Researcher: The target is an ester cyclase from Ktedonobacter, possibly just one domain of it: MAMREETNKAIIRLLMEQWNKKDLEAFFDGFASECVFRVVQSYDSPLTRDDFKNLMSTASAAFPDMIITVEHEMAEGDHVAIRVLNYGTHTGDQWEGIPATYKQVAYREMVTFRLNTEGKIVEWIYHPDLFTLFQQLSLKNESAS

The starting design is a 78-residue minibinder: MTKKEKYKEFKNSGKPVLIVEENEEAMEGFAEAVFKHGGDIEKALDDFEPFIELYPFDTKEEMEKFRREFFLKKAEES

Structure prediction before any mutation:
């Protein structure tokens, strides 16, 4: 139990490093083929694997400089939960229909992972701070810069 | 009817449901509740009810459109 928990935390730390290096292939390879992808705000409408890949790829394209910092991490049983802080600048592609705003974003999210005995992720539960993200991308304040 | 009971009813209807936190503080509190309960939304709603609203939709596309418009409007109001 404790050794598995430490191993699972190390796996998730590596996953975050792969994301920060923009190695999306290695990042996606961390997820088992049977993985379930959920967003807390729409929990019972899970993403398909293709939806998940599109979500991650469009985020990377919209915020090409985005870095995830793990602020807190814990594991219990086969679960790992992290709180992360995202920093980036909206210089790339549109995000949620919003063309590049050139605004910096700093927003938090919680992510819970469940891993199988092979160390692959079988459940991903994502809880973004949508209020902060949309507020920071608001066009209402663009003329104040 | 509690938010837990409403959520269960909407979920059983087979319609997409959007969970909307009232503000950043509500988002942080609900995130902690979801984390505390290992992703169990019904238990998280039972623990953390007052600043959460639930919206059912006929389709996922309608839910996503509403979500974007809602948060854009709230950002404009701030």
């Amino acid at each position: 139990m404790a050794m598995r928990e430490e191993t699972n935390k190390a796996i998730i730390r590596l996953l975050m490093e792969q994301w920060n290096k923009k190695d999306l292939e290695a990042f996606f390879d961390g997820f088992a083929s049977e993985c379930v992808f959920r967003v807390v705000q729409s929990y019972d409408s899970p993403l398909t694997r293709d939806d998940f890949k599109n979500l991650m790829s469009t985020a990377s394209a919209a915020f090409p400089d985005m870095i995830i910092t793990v602020e807190h991490e814990m594991a219990e049983g086969d679960h790992v939960a992290i709180r992360v802080l995202n920093y980036g600048t909206h210089t790339g592609d549109q995000w949620e229909g919003i063309p590049a705003t050139y605004k910096q974003v700093a927003y938090r999210e919680m992510v819970t992972f469940r891993l199988n005995t092979e160390g692959k992720i079988v459940e991903w539960i994502y809880h973004p701070d949508l209020f902060t993200l949309f507020q920071q991308l608001s066009l209402k304040n663009e003329s104040a810069s | 009817m509690t938010k837990k009971e409403k959520y269960k009813e909407f979920k059983n209807s087979g319609k997409p449901v959007l969970i909307v936190e009232e503000n950043e503080e509500a988002m942080e509190g609900f995130a902690e509740a979801v984390f505390k309960h290992g992703g169990d939304i019904e238990k998280a709603l039972d623990d953390f009810e007052p600043f959460i609203e639930l919206y059912p939709f006929d389709t996922k596309e309608e839910m996503e459109k509403f979500r974007r418009e809602f948060f854009l409007k709230k950002a404009e109001e701030s």

Where do they meet?

Modeller: The binder's first helix and strand lie against the target's loop from Val40 to Ser45. Its second helix covers target strands bearing Met74, Ala81, Met110 and His127, and its fourth meets a helical patch of Leu130, Phe131 and Phe134. All structures and binding outcomes here are predictions, with no measurements behind them.

Researcher: Taking the starting design as the current lead, is binding impaired by Leu18Phe/Ala31Gly/Ile41Tyr in the binder?

Modeller: No, it's predicted to be preserved, and the lead stays. Phe18 still touches the target's Gln41, and Tyr41 keeps isoleucine's partners, the target's Val40 and Tyr43. Gly31, lacking alanine's methyl group, only grazes the target's His127. Small gains and losses elsewhere may cancel.

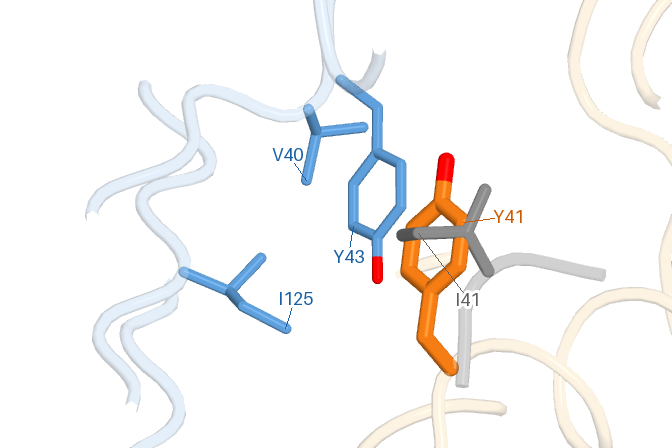
Ile41Tyr near the target's Val40, Tyr43 and Ile125, with the old binder overlaid on the new pose: old side chain gray, new orange, target residues blue. In every panel, a dashed line is a polar contact in that particular model; the text follows the consensus of the predictions, so the two can differ.

Researcher: I'm thinking about Ile19Gln for the binder. Worth it?

Modeller: Probably not; binding is predicted to fall. This strand position pairs its backbone with the target's Gln41. Glutamine keeps that pairing and adds a hydrogen bond to the backbone of the target's Val40, so the contacts don't explain the loss. Perhaps isoleucine, nonpolar and strand-favoring, supports the binder's fold better.

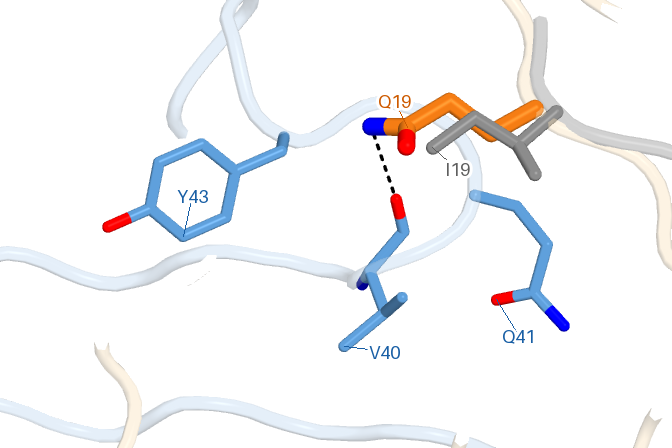
Ile19Gln with the target's Val40, Gln41 and Tyr43.

Researcher: If the binder carried Lys11Tyr, would its binding get stronger?

Modeller: No, it's expected to weaken, and the variant can't be placed reliably on the target. Lys11, in the first helix, lies against the target's Asp44. Tyrosine presumably gives up a useful positive charge beside that acid.

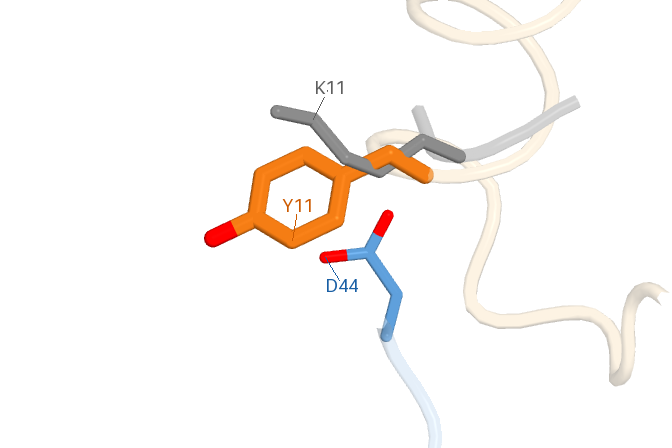
Lys11Tyr overlaid on the earlier pose, with the target's Asp44.

Researcher: Compared with the current lead, does Phe71Glu improve binding?

Modeller: No, predicted binding declines sharply, leaving no dependable arrangement of the complex. The binder's Phe71 rests on the target's Leu130, Phe131 and Phe134. A carboxylate there would have to shed water with no positive partner among them, a likely reason for the loss.

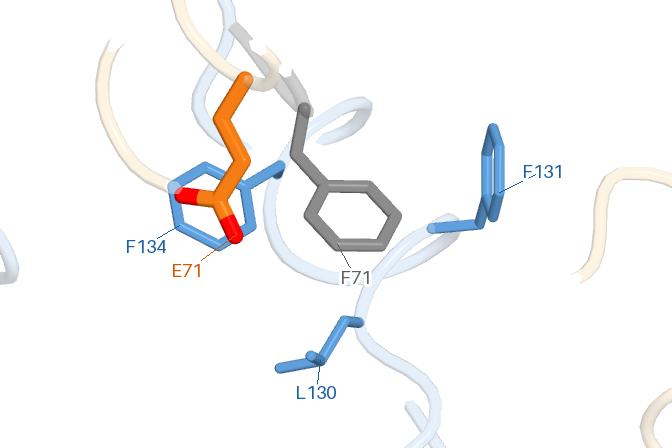
Phe71Glu overlaid on the earlier pose, with the target's Leu130, Phe131 and Phe134.

Researcher: Is binding impaired by Phe35Arg?

Modeller: Yes, severely in the prediction, and where the binder sits becomes uncertain. Phe35 reaches from the second helix to the target's Met74, Ala81 and Met110. Those nonpolar side chains probably suit a flat, greasy ring much better than a charged group.

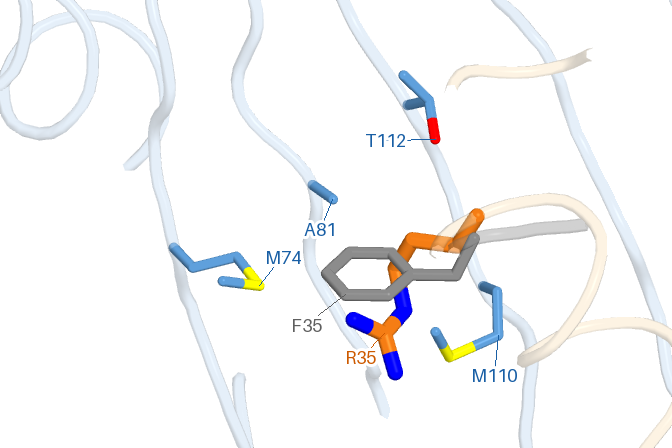
Phe35Arg overlaid on the earlier pose, with the target's Met74, Ala81, Met110 and Thr112.

Researcher: Would Glu77Gln be worthwhile?

Modeller: Not for binding; no change is expected, so the lead stands. Glu77, near the binder's end, only brushes the target's Lys140, and glutamine makes no lasting contact. So peripheral a charge seems to contribute little.

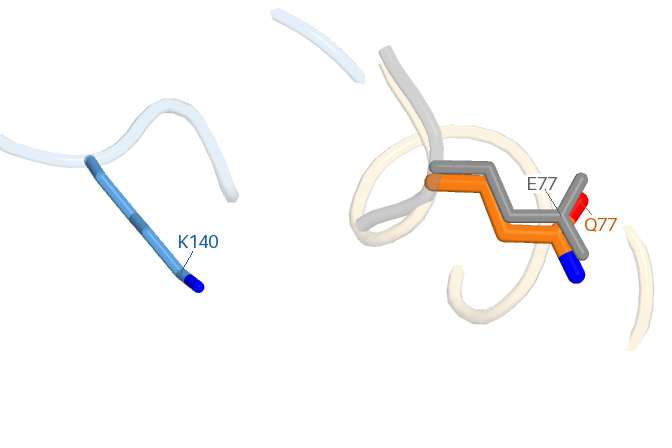
Glu77Gln with the target's Lys140.

Researcher: With Arg67Met, would the binder hold the target more strongly?

Modeller: Yes, binding is predicted to strengthen, and this becomes the current lead. Both side chains reach from the fourth helix to the target's Leu130, but methionine does so without bringing a charge to the hydrophobic patch, which may explain the gain. The binder's Ala75 also picks up the target's Gln135, while its Leu72 loses the target's Ile98.

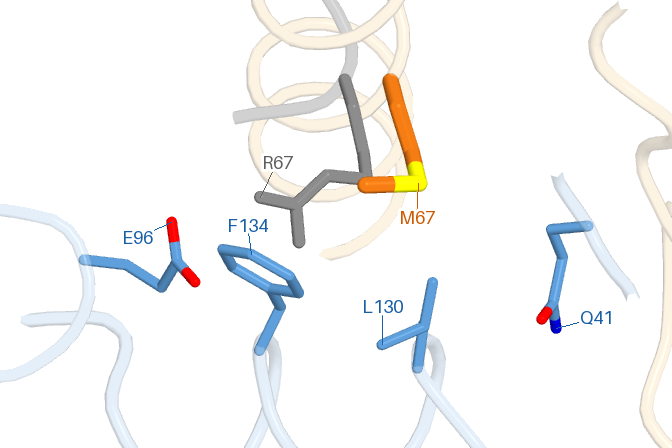
Arg67Met with the target's Gln41, Glu96, Leu130 and Phe134.

Researcher: Against that lead, does Val17Tyr/Phe35His/Arg68Glu bind better?

Modeller: No, modelled binding is far weaker, with no trustworthy placement. In the lead, Val17 skims the target's Gln41 and Ser42, Phe35 covers its Met74 and Ala81, and Arg68 forms a salt bridge with its Glu96. Histidine makes the ring more polar, and Glu68 would face a like charge. Either could hurt, but their effects can't be separated from Tyr17's.

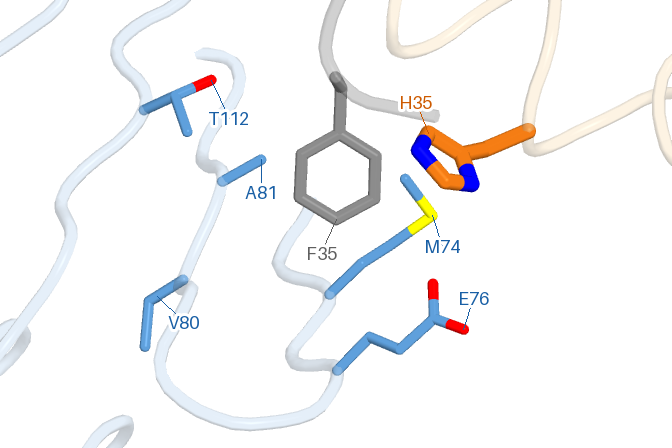
Phe35His overlaid on the earlier pose, with the target's Met74, Glu76, Val80, Ala81 and Thr112.

Researcher: Does Glu28Arg/Phe35His/Met63Tyr impair binding?

Modeller: Yes, a large loss is predicted, and the binder finds no convincing position. Its Glu28 has no steady partner in the lead, and its Met63 touches the target's Ser42. Phe35His is shared with the previous variant, making it a suspect, though it isn't tested alone.

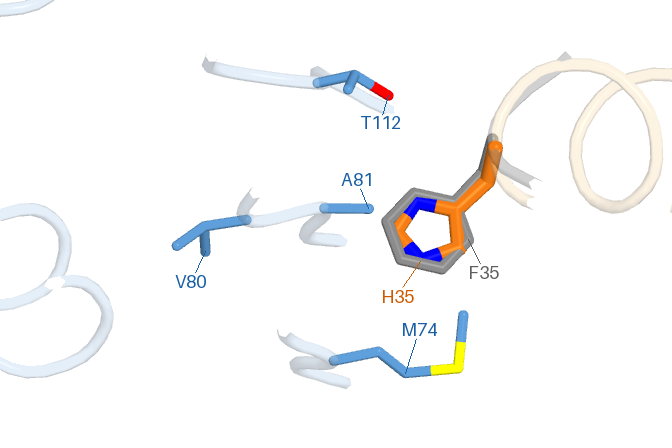
Phe35His overlaid on the earlier pose, with the target's Met74, Val80, Ala81 and Thr112.

Researcher: How about Phe71Leu for the binder? Worth it?

Modeller: Not for binding; it's expected to stay level, and the lead keeps phenylalanine. Leucine still meets the target's Leu130 and Phe134 but lets go of Phe131, while the binder's Ala75 gains contact with Phe134. Set beside the glutamate result, this suggests that a hydrophobic surface matters more here than aromaticity.

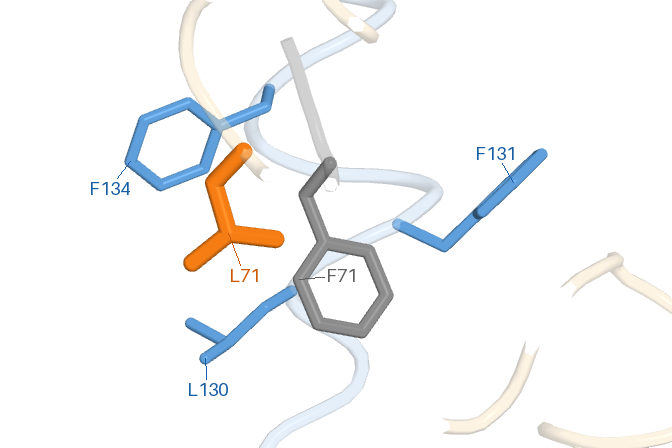
Phe71Leu with the target's Leu130, Phe131 and Phe134.

Researcher: If the binder carried Arg68Lys, would binding get stronger?

Modeller: No, it's predicted to weaken. Arginine forms a salt bridge with the target's Glu96 and leans on its Phe134. Lysine still touches Glu96 and hydrogen-bonds to its backbone, but loses both the bridge and the ring contact. Arginine's longer reach and flat tip apparently matter beyond its charge.

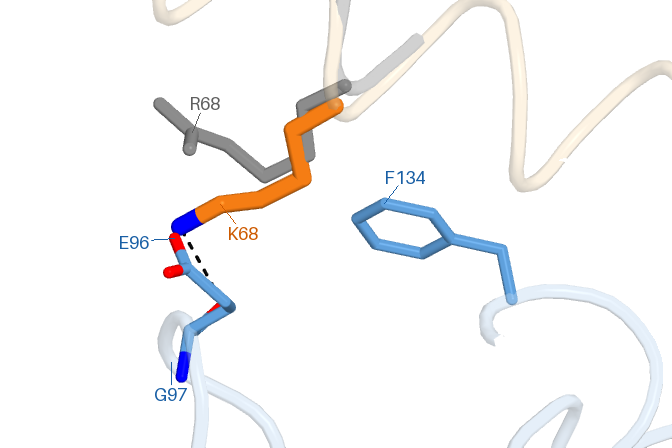
Arg68Lys with the target's Glu96, Gly97 and Phe134.

Researcher: Does the Phe30Asn/Phe35Glu/Asp40Phe version improve on the current lead?

Modeller: No, computed binding drops steeply, and the docking is unreliable. The binder's Phe30 normally covers the target's Val40 and His127, and Phe35 its Met74 and Ala81. Making both polar probably strips the second helix of its hydrophobic footing. The new phenylalanine replaces a loop aspartate with no steady target contact, and its own effect is unknown.

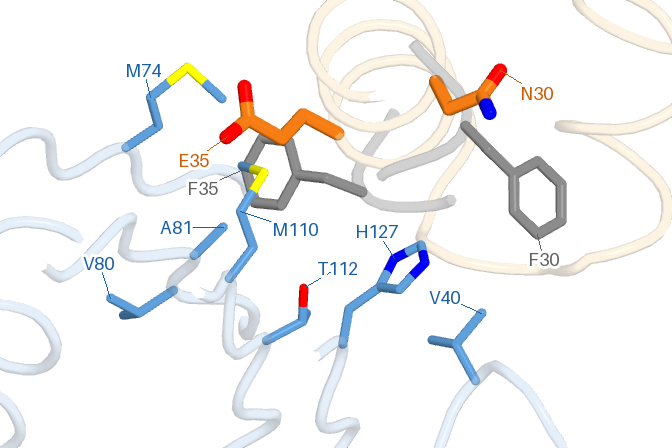
Phe35Glu and Phe30Asn overlaid on the earlier pose, with the target's Val40, Met74, Val80, Ala81, Met110, Thr112 and His127.

Researcher: Is binding impaired by Ile19Leu/Glu24Arg/Val34Tyr?

Modeller: Yes, heavily, according to the prediction. Leu19 keeps the backbone pairing with the target's Gln41. Where Glu24 just grazes the target's Thr132, arginine hydrogen-bonds to it and Gln135 and touches Phe131. Tyr34 adds the target's Ile125 to valine's partner, Val40. The binder's Glu21 does lose packing against Gln41, and its Met27 against His127, but the contacts don't readily explain so large a fall.

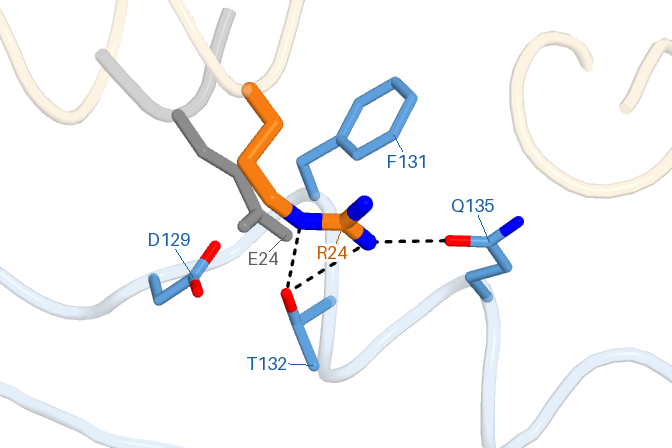
Glu24Arg with the target's Asp129, Phe131, Thr132 and Gln135.

Researcher: I'm considering Lys11Gln. Is it worth making?

Modeller: Probably not; binding is predicted to fall a long way, with the complex poorly defined. Glutamine is long and polar like lysine, but neutral. As with tyrosine, the missing charge beside the target's Asp44 is a plausible cause.

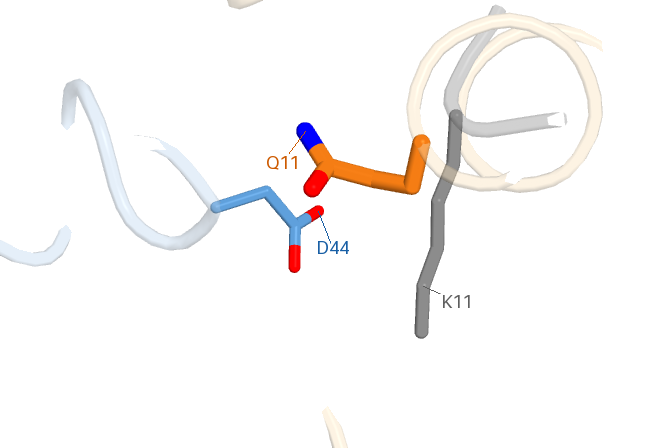
Lys11Gln overlaid on the earlier pose, with the target's Asp44.

Researcher: Would Tyr7Phe/Glu21Phe/Phe71Ile strengthen binding?

Modeller: No, it's expected to become much weaker, and no placement is credible. The binder loses the groups that hydrogen-bond to the target: Tyr7's hydroxyl to Asp44, and Glu21's carboxylate to Gln41 and His127. Isoleucine may also fit the helix and the Leu130 patch less well than leucine does. No single mutation can be blamed.

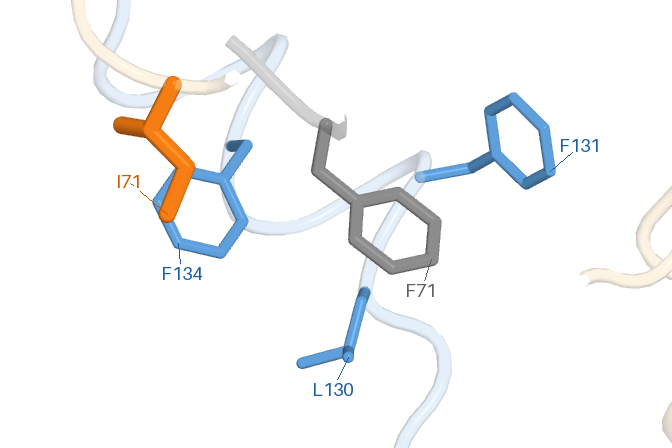
Phe71Ile overlaid on the earlier pose, with the target's Leu130, Phe131 and Phe134.

Researcher: Relative to the current lead, does Lys11Gly improve binding?

Modeller: No, predicted binding declines greatly, and the binder's position is unresolved. Glycine removes the side chain that meets the target's Asp44 and may loosen the helix. Aromatic, polar and tiny replacements all lose ground, and all lack lysine's positive charge.

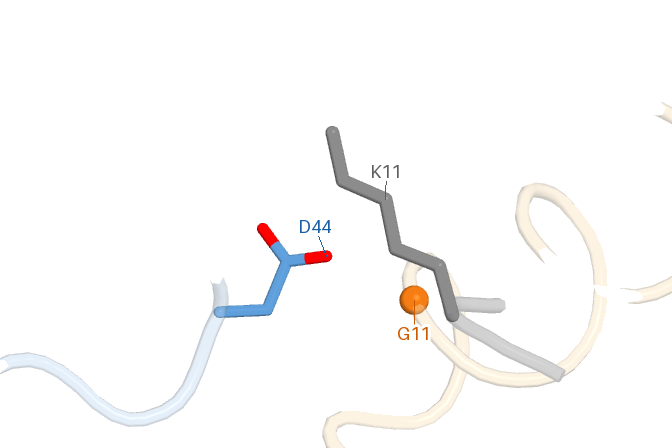
Lys11Gly overlaid on the earlier pose, with the target's Asp44.

Researcher: Does binding suffer with Val17Phe/Phe30Tyr/Ala75Phe?

Modeller: Yes, badly in the model, which yields no secure arrangement. Each mutation adds bulk: at Val17 near the target's Gln41 and Ser42, at Phe30 against its Val40 and His127, and at Ala75 against its Gln135. Crowding is plausible, though where it arises is unclear.

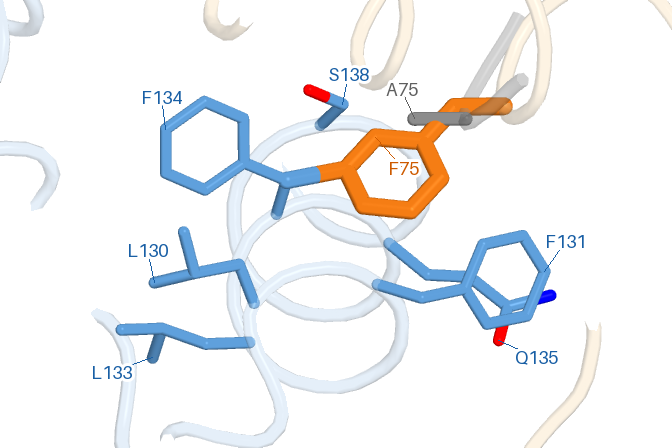
Ala75Phe with the target's Leu130, Phe131, Leu133, Phe134, Gln135 and Ser138.

Researcher: What about Met63Arg for the binder? Worth it?

Modeller: Probably, yes. A large gain in binding is predicted, and it becomes the current lead. Methionine only touches the target's Ser42. Arginine keeps that contact and adds a salt bridge to Asp44 and a hydrogen bond to Ser45, which likely suits this polar, acidic loop. The binder's Val17 also gains a backbone hydrogen bond to Asp44, although its Tyr7 loses the bond to Asp44 and its Glu21 leaves Gln41.

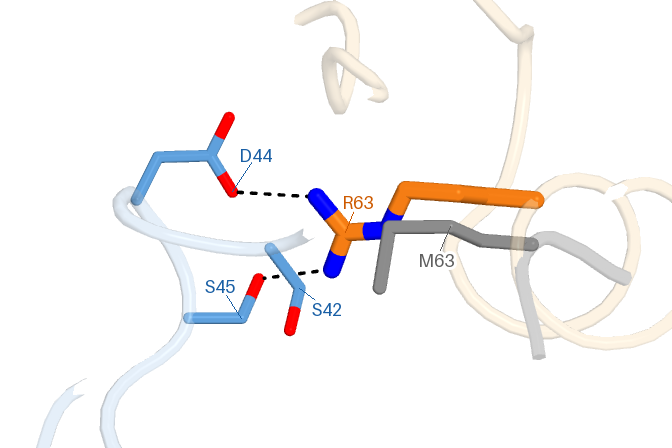
Met63Arg with the target's Ser42, Asp44 and Ser45.

Researcher: If that lead carried Pro16His/Glu22Asp/Phe71Tyr, would binding get stronger?

Modeller: Yes, it's predicted to, and these mutations are kept. His16, like proline, hardly reaches the target's Asp44, and neither acid at binder position 22 has a steady target contact. Tyr71 retains the ring's contacts with the target's Leu130, Phe131 and Phe134. Elsewhere, the binder's Lys11 gains a salt bridge to Asp44 and its Glu21 meets the target's Val40. These shifts may help, but no one mutation can take the credit.

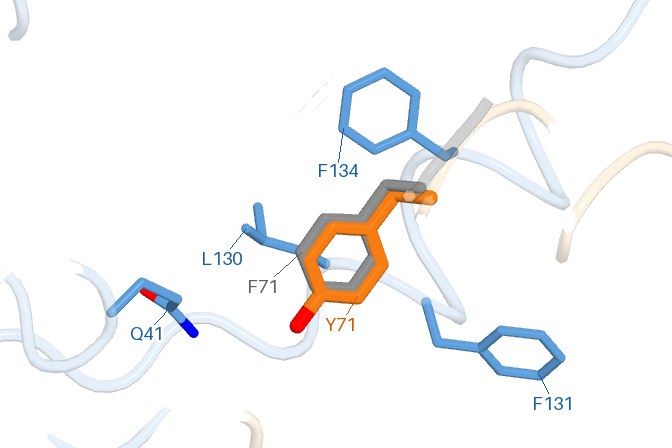
Phe71Tyr with the target's Gln41, Leu130, Phe131 and Phe134.

Researcher: Which design comes out best overall?

Modeller: That last variant, carrying Pro16His/Glu22Asp/Met63Arg/Arg67Met/Phe71Tyr. It has a confidently modelled interface and is predicted to bind far better than the start. Its sequence is: MTKKEKYKEFKNSGKHVLIVEDNEEAMEGFAEAVFKHGGDIEKALDDFEPFIELYPFDTKEEREKFMREFYLKKAEES

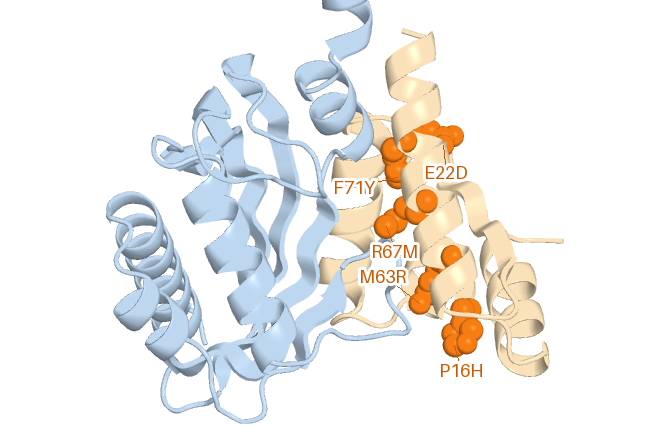
The final complex, with the target pale blue, the binder pale orange and side chains that differ from the start as orange spheres.

Researcher: So what does this target want from a binder?

Modeller: The predictions favor positive charge beside the target's Asp44, from the binder's Lys11 and Arg63, with Ile19 pairing its backbone to the target's Gln41. Facing the target's Glu96, they prefer arginine to lysine at binder position 68.

They also favor covering the hydrophobic patches. The binder's Phe35 sits over the target's Met74 and Ala81, and every variant replacing it is predicted to bind far worse. Against the target's Leu130, Phe131 and Phe134, binder position 71 takes phenylalanine or leucine, or tyrosine as in the best design, and nearby position 67 does better with methionine than arginine.

They argue against neutralizing Lys11, putting glutamine at 19, or placing arginine at 35 or glutamate at 71. Added hydrogen bonds alone are a poor guide, since some variants gain them and are still predicted to bind more weakly.